Student: Which surface of the target, an endonuclease from Gardnerella, does this nanobody cover?

Target: MIAGLGHDIVNVSQFAEQMSVSNGWRALFSTRELRQCSIIAKCKHDNEAIHIAARWAGKESVIKAWCEALGAFEAKYPYTLDNTPWNQIEILSDSHGCPSIHLSSEVKEKLVESLKLQSYENVKWHISLSHDGDVKSDCALASVVVILEIL

Starting nanobody: QVQLQESGGGLVQAGGSLRLSCAASEHSFRIHYVGWFRQAPGKEREFVAAINIPFGTTYYADSVKGRFTISRDNAKRTQYLQMSSLKPEDTAVYYCAASKNSQVDLRPEAFDYWGQGTQVTVSS

In silico complex, binder last:
């Protein structure tokens, strides 16, 4: 059963401006997410901000898919605006560039509890990630779609 | 549904200060921006200030930069607009607003939830 769908678009130039104000944004990501983004940018000879923005769009899409599923069960939201554990909702890529969603044990337990599931073994995530736009222009975008499926 | 309630408006002399508050009735982790707009008689509603919840980034209209400060008490689900060095031109109804849009968009049309407004009057 498809329990939720999330989609988010991030304007990369606006996102990069937020990043340049301070380093506080780094706490929204895990160390390994940021390391992967740096490596990908180096390999592609492009700006790290594009890849970080794509991970942010991925995290947002996960939350949106989760929120849709909660609405179906009239369940209470598991987090507040202030305690959402963004760095524990990881968007990572394999060696072929395929994205995947990795949740911490704590977040998995919240997901299972909030949706009244038997276990996390019934949860399947689907993710598609794209970015487009001229690195030389202010028009670069990142877009991520996430599906939460319960087997 | 999220409901917003403003408080703290009133009458103040030019050069004075006021602090506006806006409380939300419930949490939603889909809300990404909270902010303030104002509307003077015969004018369109205009942006004043906003804050991004996940990043903490603040945005200000040019007319209020350096005089107004937006902040948020996350535990109370309350945002604040500290207004200093007030001018008669700041006289308006101030509206609290919230947006589910994950991207910055400071137009009134991009905001999904609105308070009823609070009057601020700055006398010369």
């Amino acid at each position: 059963m498809i329990a939720g769908l999330g989609h988010d678009i991030v304007n990369v130039s606006q996102f990069a401006e937020q990043m340049s104000v301070s380093n506080g944004w780094r706490a929204l990501f895990s160390t390994r997410e940021l390391r992967q983004c740096s490596i990908i940018a180096k390999c592609k000879h492009d700006n790290e901000a594009i890849h970080i923005a794509a991970r942010w769009a991925g995290k947002e899409s996960v939350i949106k898919a989760w929120c849709e599923a909660l609405g179906a069960f009239e369940a209470k939201y598991p987090y507040t605006l202030d305690n959402t554990p963004w760095n524990q909702i990881e968007i990572l890529s394999d060696s072929h560039g395929c994205p995947s969603i990795h949740l911490s044990s704590e977040v998995k337990e919240k997901l299972v509890e909030s949706l009244k599931l038997q276990s996390y073994e019934n949860v399947k995530w689907h993710i598609s990630l794209s970015h487009d736009g001229d690195v030389k222009s202010d028009c670069a975008l990142a877009s991520v779609v996430v599906i939460l499926e319960i087997l | 549904q999220v409901q917003l309630q403003e408080s703290g408006g009133g009458l103040v002399q030019a050069g004075g200060s006021l602090r506006l508050s806006c409380a939300a009735s419930e949490h939603s982790f889909r809300i990404h921006y909270v902010g303030w707009f104002r509307q003077a008689p015969g004018k369109e509603r205009e942006f004043v200030a906003a804050i991004n919840i996940p990043f903490g980034t603040t945005y200000y209209a040019d007319s209020v930069k350096g005089r107004f400060t937006i902040s948020r008490d996350n535990a109370k689900r309350t945002q604040y607009l500290q207004m200093s060095s007030l001018k008669p031109e700041d006289t308006a109804v101030y509206y609290c607003a919230a947006s589910k849009n994950s991207q910055v968009d400071l137009r009134p049309e991009a905001f999904d939830y609105w308070g009823q407004g609070t009057q601020v009057t700055v006398s010369s």

Tutor: A mostly helical one. The target's Phe15, Trp25, Leu28 and Trp56 form a hydrophobic patch, while Asp8, Glu60 and Asp82 supply negative charge. All structures and outcomes here are computed from models of the complex, not measured. Each variant is compared with the parent, the best design so far.

Student: What does H32R/S102D do to the binder?

Tutor: Predicted affinity decreases. In the parent, His32 of CDR1 hydrogen-bonds to target Glu60, and Ser102 of CDR3 to target Asp8. The variant cannot be placed reliably, but an aspartate near those acids may be repelled.

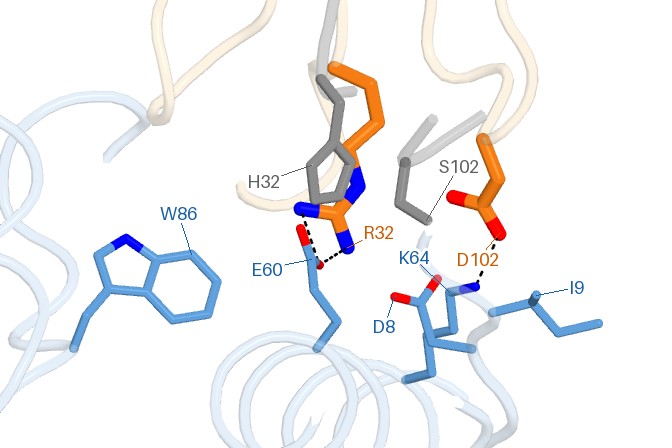
H32R/S102D near target Asp8 and Glu60, with old side chains gray, new ones orange and target residues blue. Dashes in these pictures mark polar contacts in a single prediction; the text counts only contacts that most of the models share.

Student: And H32R/S102D/V104P?

Tutor: It is far inferior by the score. Val104 in CDR3 only grazes target Gln14, and the variant's contacts are uncertain. Adding proline does not rescue the other two changes.

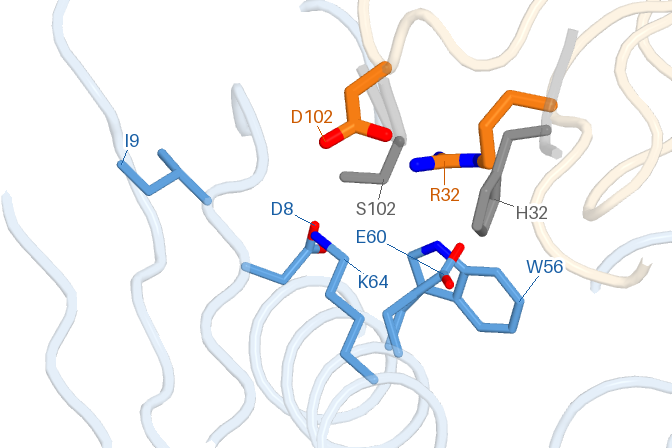
S102D and H32R beside target Asp8, Trp56 and Glu60.

Student: How about I53L/F55Y/V104P?

Tutor: This is expected to reduce affinity sharply. In the parent's CDR2, Ile53 rests on target Leu81 and Phe55 sits in the hydrophobic patch. No dependable pose emerges, though burying a tyrosine hydroxyl there could be costly.

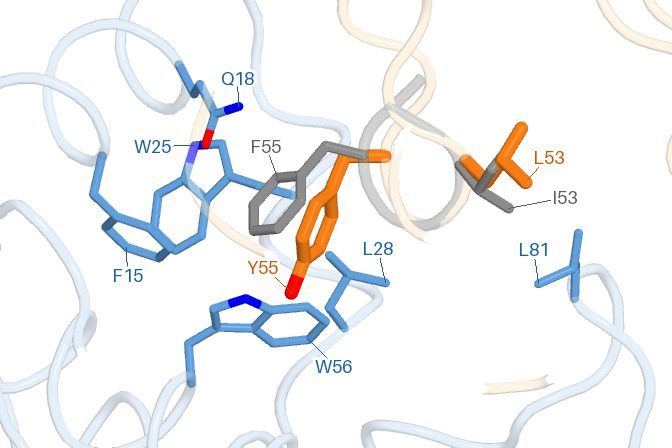
F55Y and I53L overlaid on the parent's pose, with target Phe15, Trp56 and Leu81.

Student: What comes of S28D/I53T/P54V?

Tutor: The variant is inferior by the score. Binder positions 28 and 53 keep their contacts with target Leu81, which framework Asn74 now also reaches. Pro54 lies against target Trp56 and Trp86, whereas valine meets Leu28 and Trp56. Losing Trp86 or proline's rigidity may matter, but no change is isolated.

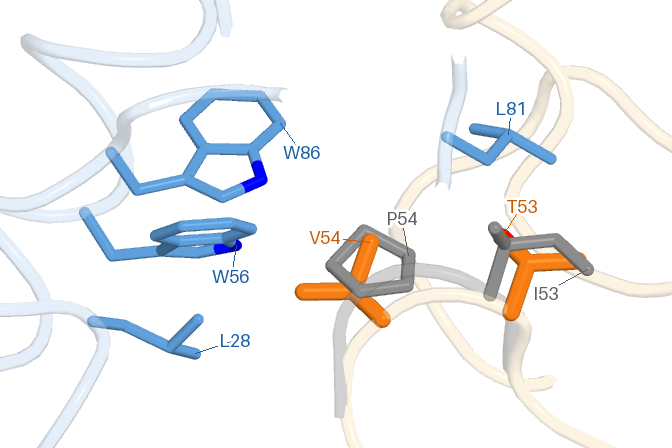
P54V and I53T among target Leu28, Trp56, Leu81 and Trp86.

Student: And F55M/Y59A?

Tutor: Predicted affinity decreases greatly, and the binding mode is unresolved. Methionine replaces the ring in the hydrophobic patch, and alanine cannot make binder Tyr59's hydrogen bond to target Gln18. Either loss could be responsible.

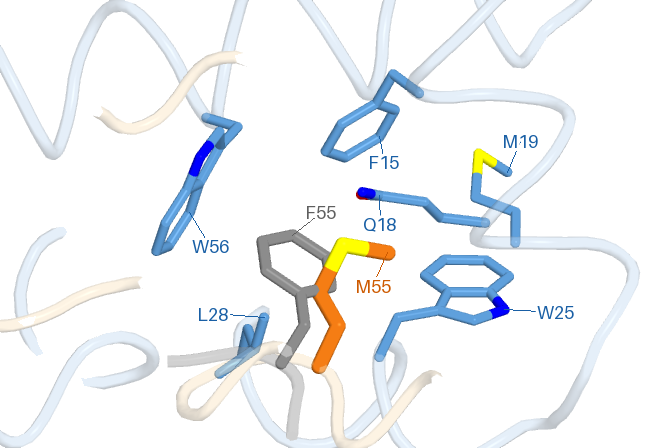
F55M with target Phe15, Trp25, Leu28 and Trp56.

Student: What about H27V/F55I?

Tutor: By the score, it is much inferior. The parent's His27, in CDR1, leans on target Thr80. The new contacts are unknown, but branched isoleucine may fit the target's aromatic patch less well than a flat ring.

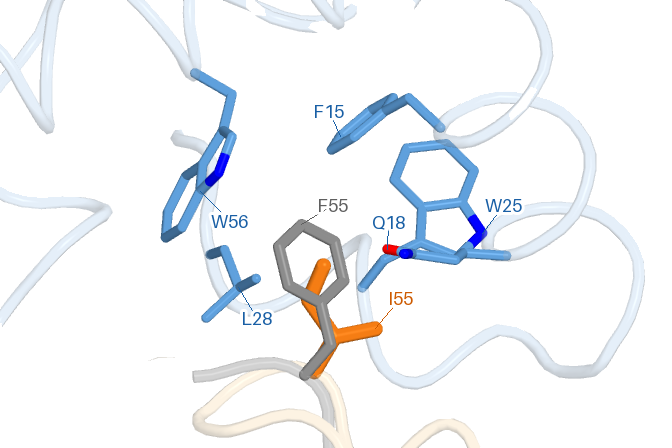
F55I facing target Phe15, Trp25 and Trp56.

Student: How does F29Y/H32F/I53G fare?

Tutor: A large reduction in affinity is expected. Phe29 in CDR1 nestles against target Ile63, Cys67, Tyr77 and Pro78, and its replacement cannot be located with confidence. The other changes remove a hydrogen-bond partner for target Glu60 and a side chain covering Leu81, both plausible costs.

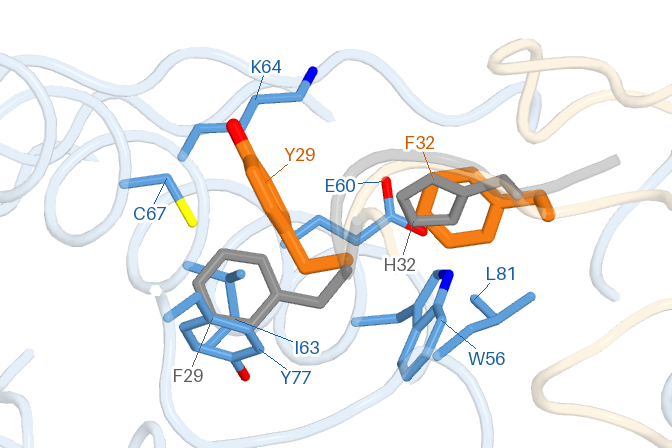
F29Y and H32F near target Glu60, Ile63, Cys67 and Tyr77.

Student: And F29M/S102Y/V104L?

Tutor: This variant is far inferior by the score. It gives up binder Phe29's aromatic packing and enlarges the residues beside target Asp8 and Gln14. Crowding is possible, although there is no trustworthy pose to confirm it.

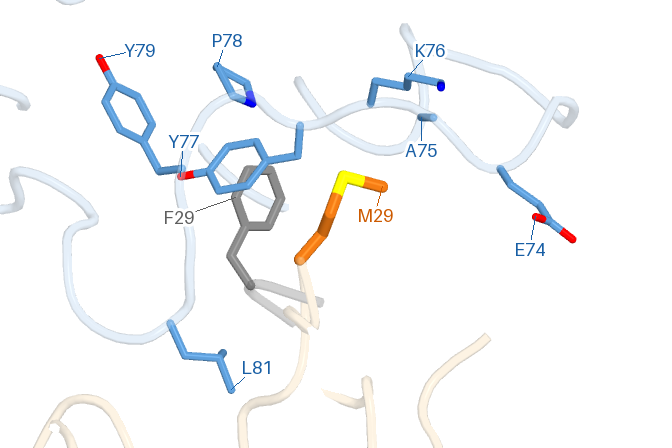
F29M alongside target Tyr77, Pro78 and Leu81.

Student: What does R30S/T57K do?

Tutor: Predicted affinity falls steeply. Binder Arg30 lies against target Cys67, while Thr57 just brushes target Gln18. The variant has no settled placement, and these modest contacts do not explain so large a drop.

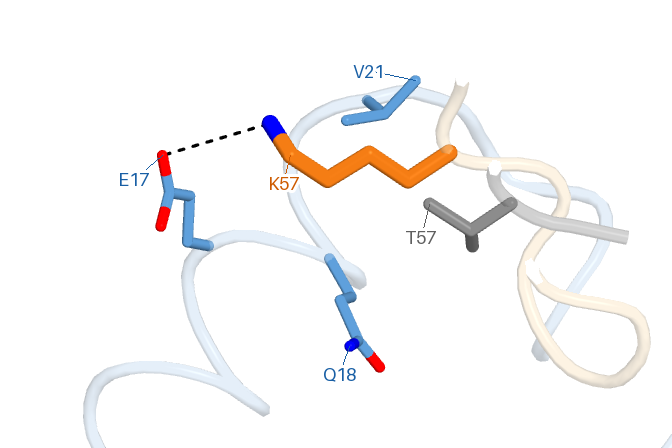
T57K near target Glu17, Gln18 and Val21.

Student: And Y33G/S102K/V104P?

Tutor: It is expected to reduce affinity. Binder Tyr33 hardly reaches target Gln18, but glycine might loosen CDR1. Lysine should complement target Asp8 in charge, yet may be too long for serine's place. Without a reliable pose, both ideas are tentative.

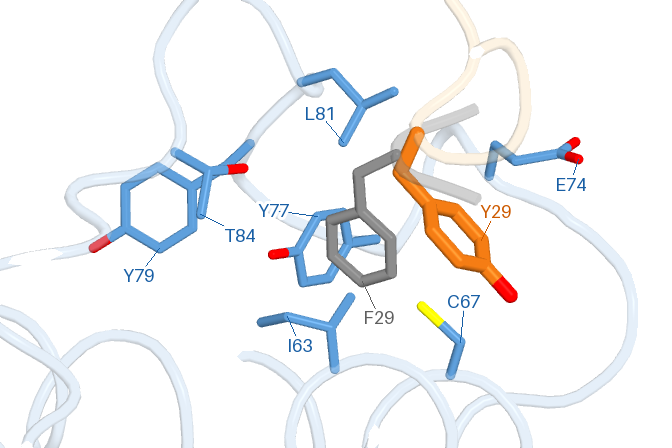
F29Y with target Ile63, Cys67 and Tyr77.

Student: That change, F29Y, belongs to F29Y/S102N, which comes just before Y33G/S102K/V104P. How does it compare with the same parent?

Tutor: Predicted affinity is about unchanged. Tyr29 keeps target Cys67 and Tyr77 but loses Ile63 and Pro78. Asn102 still hydrogen-bonds to target Asp8, without serine's packing against Glu60. Binder Pro54 gains target Leu81, and binder Arg30 leaves target Cys67. A compact, neutral residue thus seems tolerated at 102, where Y33G/S102K/V104P puts a long, charged one.

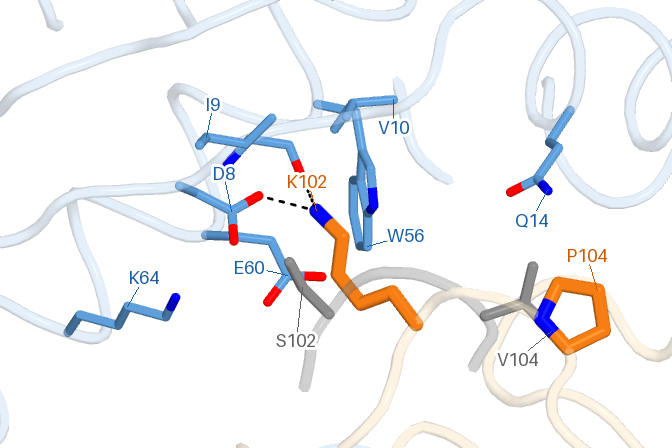
S102K and V104P near target Asp8, Gln14 and Glu60.

Student: What about H32Q/T57L?

Tutor: It is markedly inferior by the score. Glutamine may not reproduce histidine's hydrogen bond to target Glu60, and leucine puts a nonpolar group near target Gln18. The model leaves their contacts undetermined.

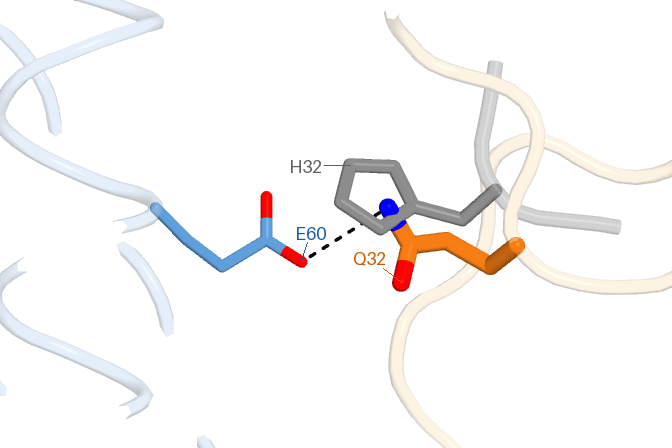
H32Q beside target Glu60.

Student: And H32R/V104P?

Tutor: Predicted affinity increases, and this becomes the parent. Where histidine made a hydrogen bond, Arg32 forms a salt bridge with target Glu60 and also packs against Trp86. Pro104 settles onto target Gln14, which valine only grazed. Binder Arg30 now meets target Lys64, despite their like charges. The far inferior H32R/S102D/V104P differs only by Asp102, which singles out that residue as harmful in this setting.

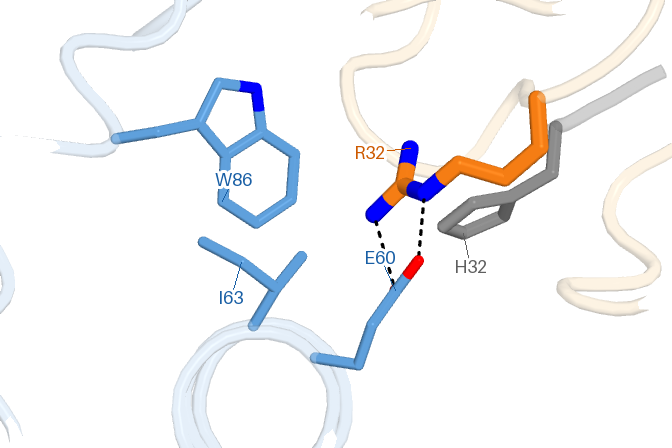
H32R with target Glu60, Ile63 and Trp86.

Student: What does E26I/H27V/I53Y do to this parent?

Tutor: The two are level by the score, so the parent stays. Binder position 26 has no lasting contact either way. Val27 keeps target Leu81 but drops Thr80, and Tyr53 reaches target Asp82 as well as Leu81. Binder Phe29 gains target Leu70, while framework Arg72 loses its salt bridge to Asp82. Gains and losses may cancel.

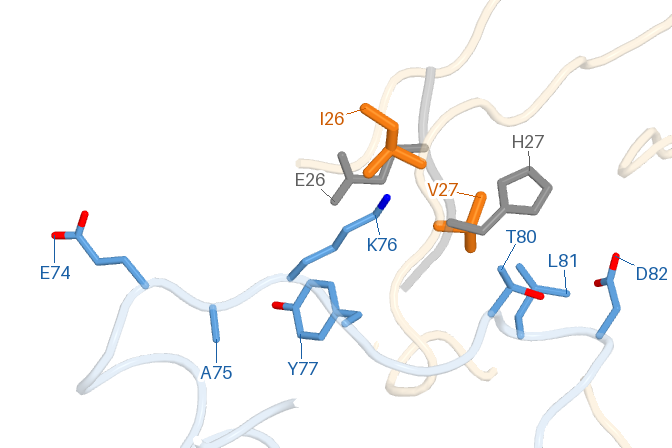
H27V and E26I near target Tyr77, Thr80 and Leu81.

Student: And I53V/F55T/T57S?

Tutor: This is expected to reduce affinity greatly. The side chains facing target Leu81, the hydrophobic patch and Gln18 all shrink, and no clear pose remains. Small, polar threonine probably cannot replace Phe55's packing.

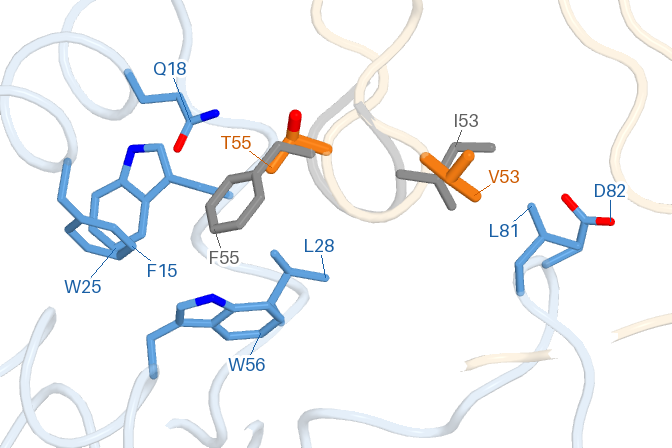
F55T and I53V overlaid on the parent's pose, with target Trp25, Trp56 and Leu81.

Student: How about S28E/N52T/Q103N?

Tutor: It is superior by the score and is carried forward. In CDR3, the parent's Gln103 hydrogen-bonds to the backbone of target Ile9. The shorter Asn103 bonds to the backbones of Ile9 and Asn11 and packs against Val10 and Asn11. Binder Pro104 gains a backbone hydrogen bond to target Gln14, while binder Arg30 stops packing against target Lys64. Glu28 and Thr52 only skim the target, so a closer CDR3 fit is the likeliest cause, though it is not isolated.

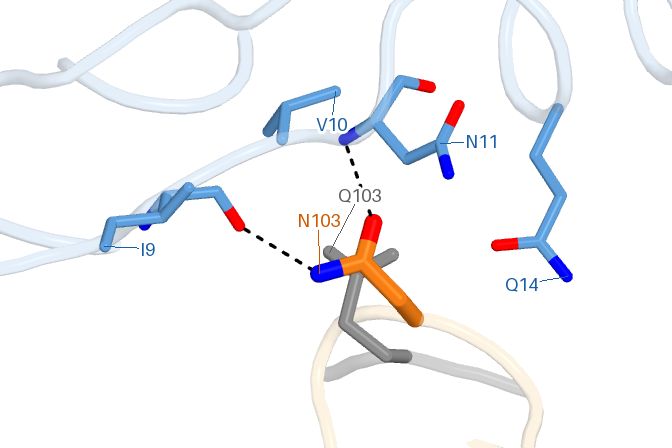
Q103N along target Ile9, Val10, Asn11 and Gln14.

Student: Which design is best overall?

Tutor: The one carrying S28E/H32R/N52T/Q103N/V104P, far superior to the start by the score.

Final nanobody: QVQLQESGGGLVQAGGSLRLSCAASEHEFRIRYVGWFRQAPGKEREFVAAITIPFGTTYYADSVKGRFTISRDNAKRTQYLQMSSLKPEDTAVYYCAASKNSNPDLRPEAFDYWGQGTQVTVSS

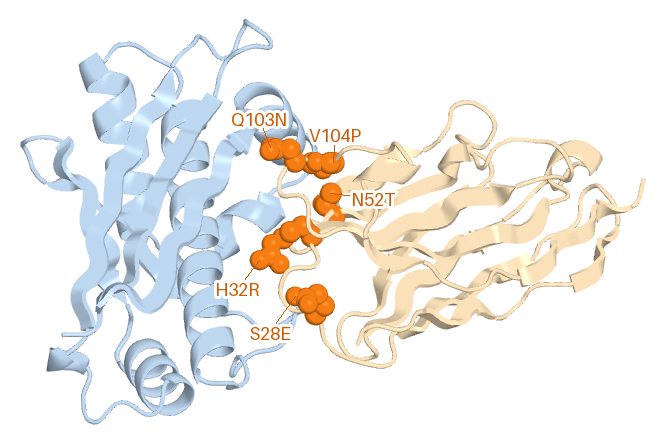
The final complex, with the target pale blue, the binder pale orange and side chains that differ from the start as orange spheres.

Student: So what does this target want from a binder?

Tutor: The predictions favor a hydrophobic center, with binder Phe55 against target Phe15, Trp25, Leu28 and Trp56, Pro54 beside it, and Ile53 on target Leu81. An aromatic residue at binder position 29 covers target Cys67 and Tyr77.

Around that center, they favor binder Arg32 and Arg72 pairing with target Glu60 and Asp82, respectively. In CDR3, they favor a small, neutral hydrogen-bonding residue at 102 for target Asp8, Asn103 along the target's strand, and Pro104 on target Gln14, with Arg32 and Ser102 present.

They argue against aspartate at 102, and less directly against bulky residues there. They also argue against replacing Phe55: every variant that does so is far inferior by the score, although each carries other changes too.